Minibinder design against RecX

The target was the regulatory protein RecX from Nitrospinota, possibly a single domain of it. The site was a mostly helical surface near its N terminus, together with neighbouring loops, and the binder was an 85-residue minibinder.

Target sequence: MPDDDALKQARNRALRFLTYRDRTEREMRTYLLGKDFDAPTVDLVVDYLKRLGYLDDTRFALQWGRYRIETKRFGRFRLQQDLRLKGLADSIVGETLRQLYGEVDEKELAREAAESKLVKWKNLDKQKQRQRLAGFLQRKGFTSEIVFDTVERLIPY

Starting binder: MKLSKEEIDKRYKELRERFDKVYKMIENAEKGSLEAFKAFKKEAEELLKALRAEPEYEPLLRYAETMVPALGIMMKDLLEAKAKR

A model of the two together, with the target as the first chain:
Amino acid sequence: MPDDDALKQARNRALRFLTYRDRTEREMRTYLLGKDFDAPTVDLVVDYLKRLGYLDDTRFALQWGRYRIETKRFGRFRLQQDLRLKGLADSIVGETLRQLYGEVDEKELAREAAESKLVKWKNLDKQKQRQRLAGFLQRKGFTSEIVFDTVERLIPY
Amino acid sequence: MKLSKEEIDKRYKELRERFDKVYKMIENAEKGSLEAFKAFKKEAEELLKALRAEPEYEPLLRYAETMVPALGIMMKDLLEAKAKR
């Protein structure tokens, strides 16, 4: 069993860390190990925080994913990348994408992002507009089918 | 009471500063820690009530909701340590 004082110190550090923002389990483990707490102590604190609901990777993924879609209008490939970078397990990433893009129409999301951006290119010729828009939507993480359909819909020949 | 985004951000920043101060007081077992914690708790609960009324502030609500329990656990440990002496 970890030392009682070390366990309390790790718990206090973890609770303080959570007051700044929500964290994934991986982020919390990395943080506590970086503070030189041993692995048994970190395990007990993480389990404690999970039991209390202070750590919940599914909740994190859904809240972060909704925020990114609302503010950045990400397609599924970019959101997948962002969620993986947060340290979320592939099963949680997959479930989150399925739920979120079942709630929002990814094709409409692409159209909205495209219309917002296209105003900036209205003085370019049509081929340059199409090229710029396709690159933009690709970087937003939309599927090739959605990128193509959106460009054809908004900037037809 | 409906607060603007700027007022919420200001009140959250003030609450954050007060949290850090009380955290250090309890960590150092300073005189007045219990009184400071009780005052913090009252003010934190007022802001939480306003945040719960506004769904768009859900992330701030989550963060602020951990502040009172974090200090409370530390305060309980401090009181228990003093009772043993």

All structures and outcomes here came from computation, and no affinity was measured. Binder helix 1 initially lay against target R16, T19 and Y20. Helix 3 ran along the target from K8 to D22 and also reached target Y54 and R59. Each mutant was compared with the parent sequence, meaning the best design up to that point. Changes always refer to the binder.

Mutant 1. There was reason to expect much weaker binding from R16E with F19L, both in helix 1. Binder R16 had hydrogen-bonded to target T19, including its backbone, and rested against target Y20, while binder F19 lay on target R16 and T19. The mutant could not be placed reliably, and the two changes could not be judged separately.

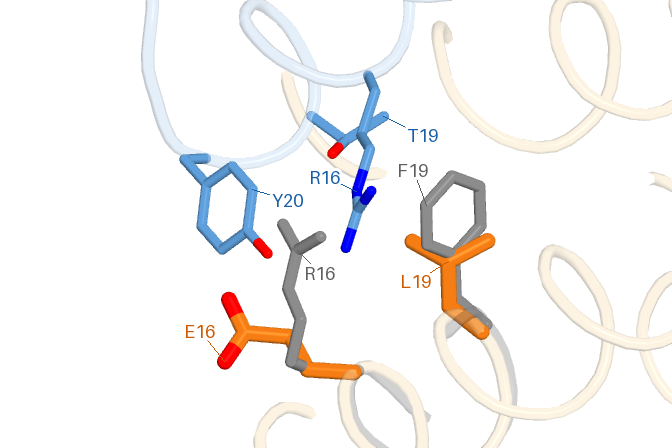
R16E and F19L laid onto the parent's pose near target R16, T19 and Y20, with old side chains gray, new ones orange and target residues blue. Each close-up shows one of several predicted models, with close polar atoms joined by dashes; the description keeps to bonds found in a majority of the models.

Mutant 2. R16K with R62E seemed, in the prediction, highly unfavorable to binding. Binder R62, in helix 3, had lain against target R59, so glutamate might have relieved a repulsion. Lysine kept the charge at position 16 but lacked arginine's broad hydrogen-bonding group. No dependable pose emerged to show which change mattered.

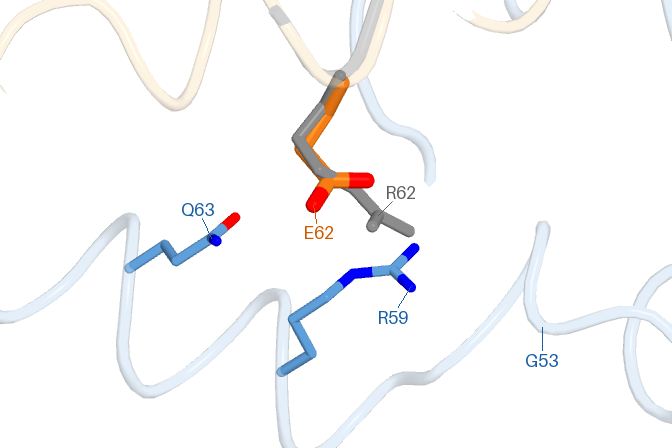
R62E laid onto the parent's pose near target G53, R59 and Q63.

Mutant 3. The R16T mutant was predicted to bind far less avidly than the parent sequence. This change alone left the binding mode uncertain. Threonine can form hydrogen bonds, but it was probably too short to reach target T19 and Y20.

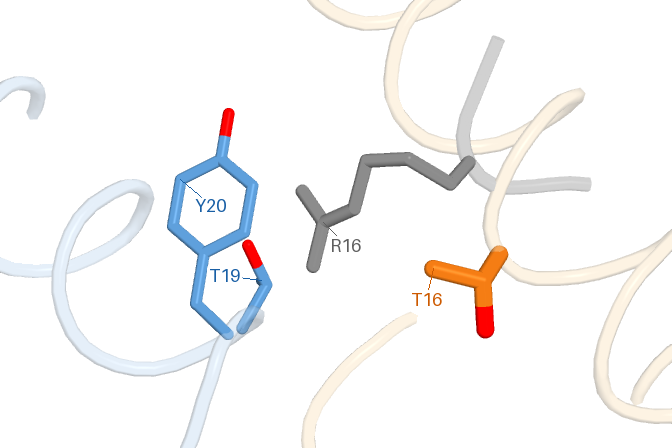
R16T beside target T19 and Y20.

Mutant 4. Y12M with Y63H made the modelled binder neither tighter nor looser. Binder Y12, in helix 1, had only grazed target T19, and methionine found no lasting contact. In helix 3, Y63 had covered target Y20, R21 and D22; histidine left D22 and hydrogen-bonded to the T19 backbone. Binder L71, I73 and M74 gained contacts, but F19 lost its packing and R16 a hydrogen bond, perhaps cancelling the gains. Neither change was kept.

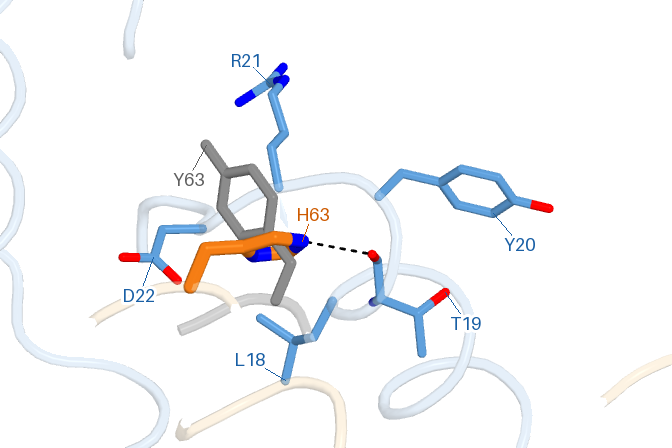
Y63H beside target T19, Y20, R21 and D22.

Mutant 5. Next came Y23H in helix 1, which was predicted to hurt binding badly. Tyrosine had lain against target R16, and with histidine there was no trustworthy pose. The smaller, more polar ring may have covered that arginine poorly.

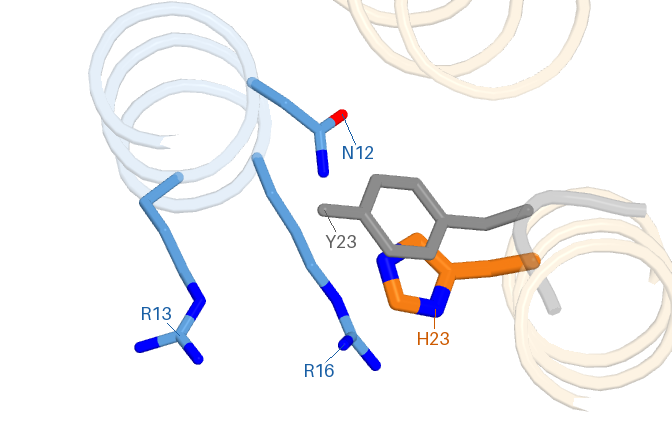
Y23H beside target N12, R13 and R16.

Mutant 6. Y63T was computed to be beneficial for binding. Threonine kept the contacts with target Y20 and R21, gave up D22 and added T19. A compact side chain may have let helix 3 settle more comfortably against T19. This mutant became the parent sequence.

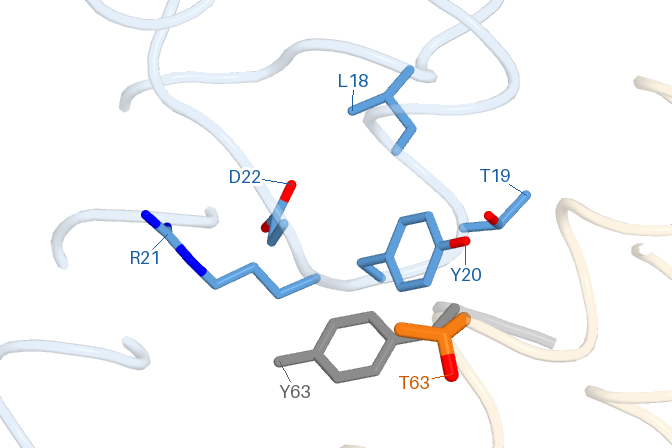
Y63T beside target T19, Y20, R21 and D22.

Mutant 7. F19Y was expected to weaken binding greatly. Tyrosine touched target R16 and T19 just as phenylalanine had, although binder T63 lost its hold on T19. The contacts hardly explained so large a drop; possibly the added hydroxyl was costly to bury.

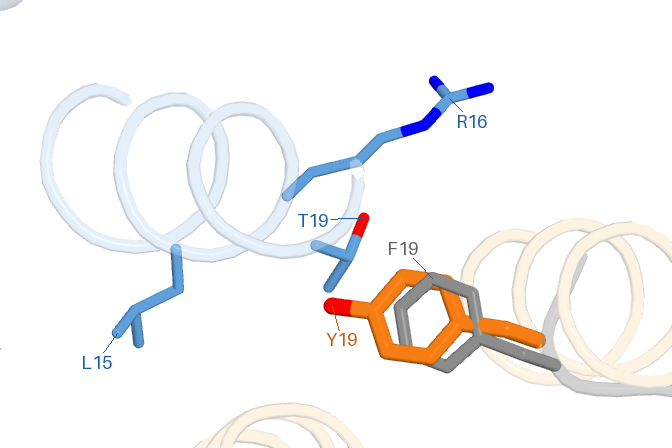
F19Y beside target L15, R16 and T19.

Mutant 8. Y23R appeared strongly unfavorable to predicted binding. Arginine still lay against target R16, but now placed like charges together, a plausible cause. Binder E27 gained a salt bridge to target R16 and I73 reached target L15, while binder D77 lost its salt bridge to target K8.

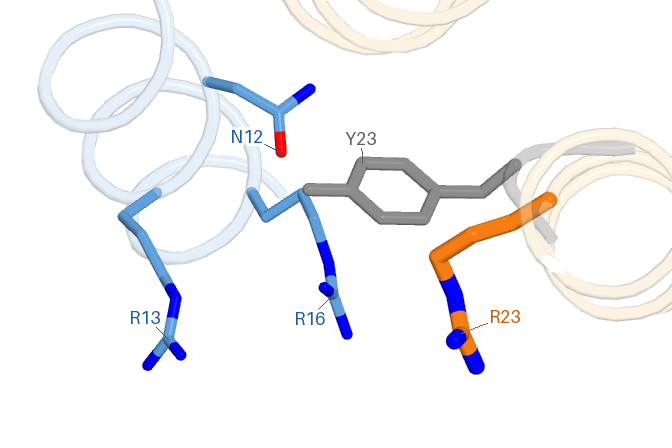
Y23R beside target N12, R13 and R16.

Mutant 9. The R16F mutant was predicted to bind much less avidly than the parent sequence. Its position on the target could not be established. Phenylalanine offered bulk, but its side chain could not replace the hydrogen bonds to target T19, which may have been the problem.

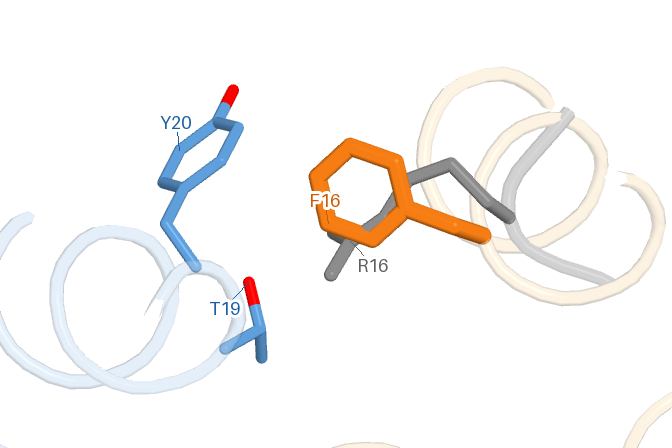
R16F beside target T19 and Y20.

Mutant 10. R16Y gave a far looser binder in the model. Tyrosine kept the packing on target T19 and Y20 but neither hydrogen bond, suggesting that packing alone was insufficient. Binder Y12 picked up a bond to the T19 backbone, but binder T63 left T19, D77 lost target K8, and K24 came near the like-charged target R16.

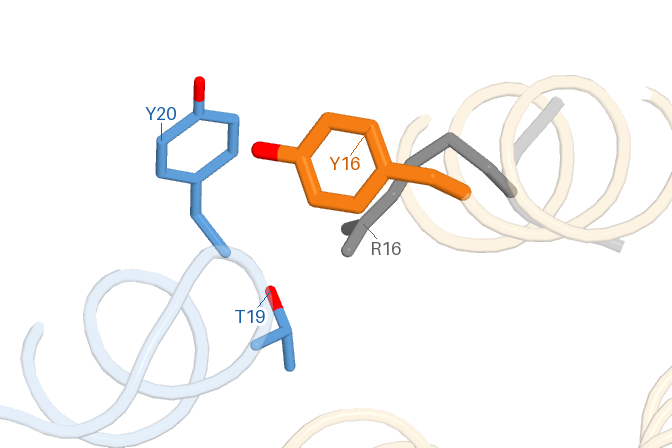
R16Y beside target T19 and Y20.

Mutant 11. R16M with D20V, both in helix 1, was predicted to harm binding severely. The binder adopted a different pose, in which methionine touched only target T19, without hydrogen bonds. Valine made no persistent contact, whereas D20 had formed a salt bridge with target R16. Either polar loss could have contributed.

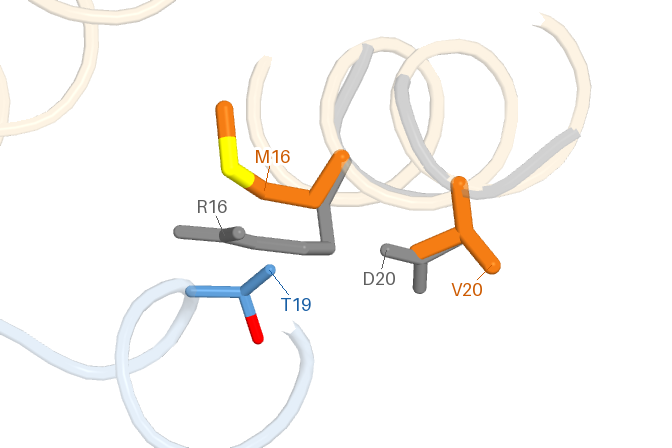
R16M and D20V near target T19, with the old binder laid onto the new pose.

Mutant 12. R16K with F19N was computed to be highly detrimental to binding. It altered both the hydrogen-bond donor to target T19 and the ring covering target R16 and T19, and no reliable pose remained. Lysine had again been paired with another change, so its own effect stayed unknown.

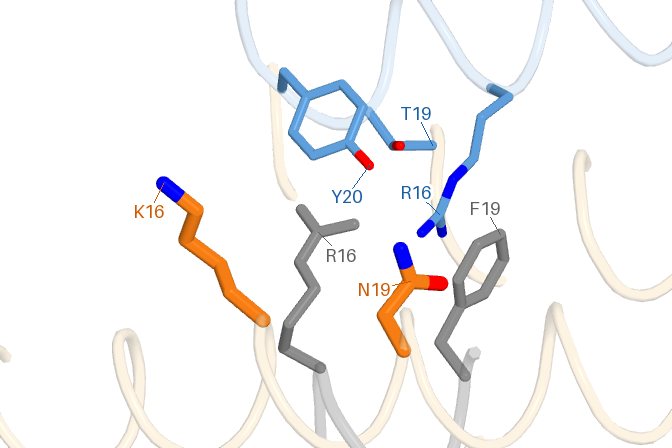
R16K and F19N beside target R16, T19 and Y20.

Mutant 13. Y23W was expected to make binding neither stronger nor weaker. Tryptophan stayed on target R16 and extended to N12, while binder D77 lost its salt bridge to target K8. The position apparently had room for a larger aromatic ring, but the change was not kept.

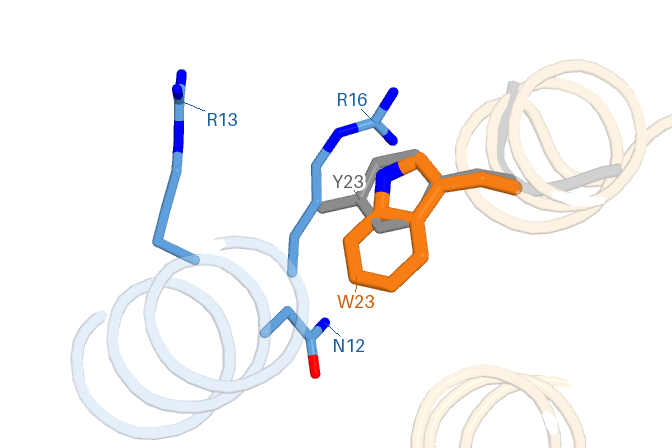
Y23W beside target N12, R13 and R16.

Mutant 14. F19S with T63D looked very unfavorable to binding in the prediction. Both original residues had touched target T19, and the mutant had no well-defined pose. Serine removed a hydrophobic ring and aspartate brought a charge that would be costly to bury, so either could have been responsible.

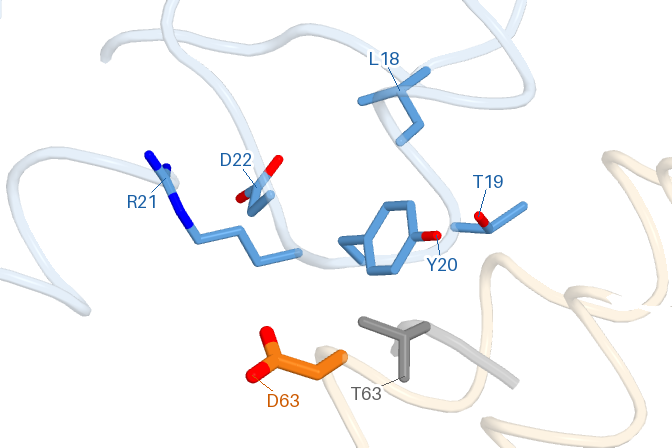
T63D beside target T19, Y20, R21 and D22.

Mutant 15. The mutant carrying Y23F and L48M was predicted to bind more avidly than the parent sequence. Phenylalanine lay on target N12 as well as R16, while position 48, in helix 2, had no regular target contact before or after. Binder I73 gained target L15, but T63, T66 and A70 lost target R21, Y54 and L15, respectively. Better ring packing or an internal adjustment by methionine could have helped. Neither was tested alone, and both were carried forward.

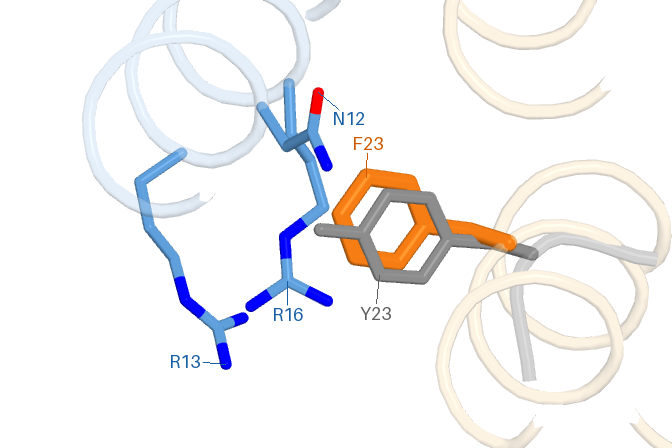
Y23F beside target N12, R13 and R16.

Mutant 16. T66I, in helix 3, made the modelled binder tighter. Threonine had touched only target T19, whereas isoleucine also reached L18 and Y54. A larger, nonpolar branched side chain probably suited this hydrophobic patch. Binder T63 regained target R21, and A70 replaced I73 against target L15. The change joined the parent sequence.

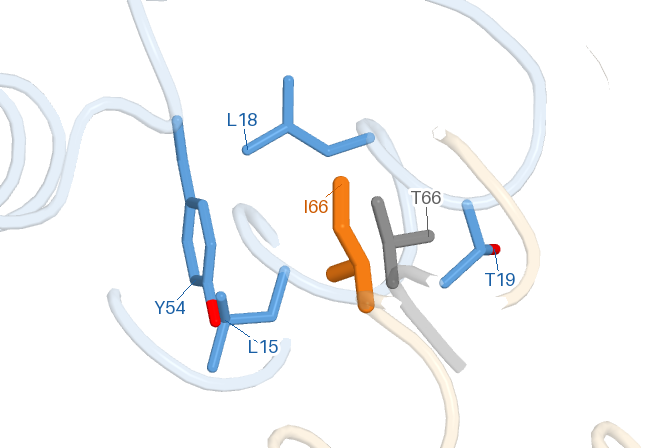
T66I beside target L15, L18, T19 and Y54.

Mutant 17. R16Q left predicted binding about the same. Glutamine kept the packing on target T19 and Y20 and one hydrogen bond to T19. Binder Y12 took over the bond to the T19 backbone, and R62 gained contact with target R59. Reach and hydrogen bonding therefore seemed more important than positive charge, at least in this parent. Arginine was retained.

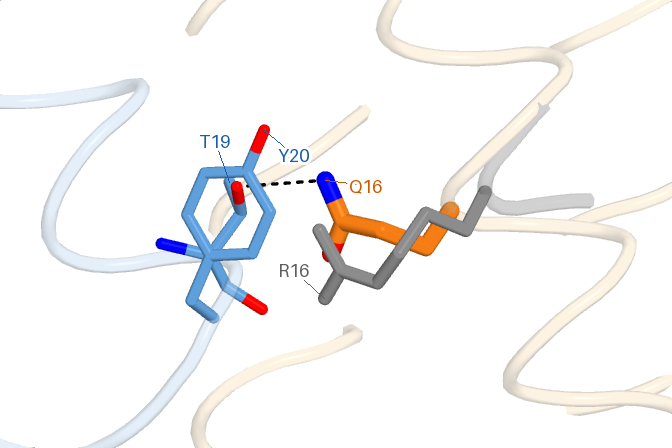
R16Q beside target T19 and Y20.

Mutant 18. P69Y, in helix 3, was predicted to benefit binding. Proline had scarcely reached target Y54. Tyrosine lay against target L15, Y48, L52 and Y54 and hydrogen-bonded to Y48, so it probably filled an unused hydrophobic pocket. Removing proline may also have steadied the helix. Binder R62 gained target R59, and T63 lost target R21. The change was kept.

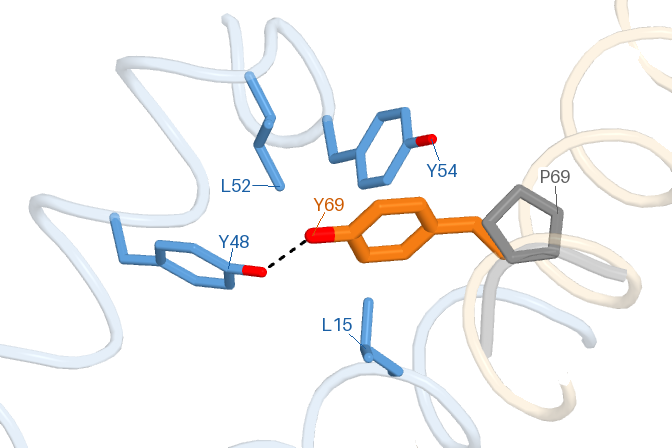
P69Y beside target L15, Y48, L52 and Y54.

Mutant 18 was the best design overall, carrying Y23F, L48M, Y63T, T66I and P69Y. Its interface was modelled with confidence, and its predicted binding was far better than that of the starting binder.

Final binder: MKLSKEEIDKRYKELRERFDKVFKMIENAEKGSLEAFKAFKKEAEELMKALRAEPEYEPLLRTAEIMVYALGIMMKDLLEAKAKR

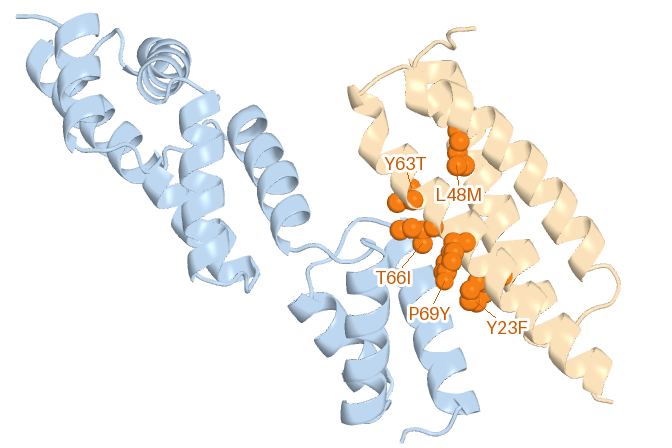
The final complex, with the target pale blue, the binder pale orange and side chains that differ from the start as orange spheres.

The predictions favored a binder that surrounded target T19. This called for a long hydrogen-bonding side chain at binder position 16 (arginine, or glutamine in the one parent tested), phenylalanine at 19 and a compact threonine at 63. Target R16 was met by binder D20 and a phenylalanine, tyrosine or tryptophan ring at 23. On helix 3, the predictions favored isoleucine at 66 and tyrosine at 69 against the patch formed by target L15, L18, Y48, L52 and Y54. Binder M67, A70, I73 and M74 continued the packing, and salt bridges from D77 to target K8 and R11 and a hydrogen bond from E58 to target Q63 completed it, though none of these was varied. The predictions argued against threonine or aromatic residues at 16, tyrosine at 19, and histidine or arginine at 23.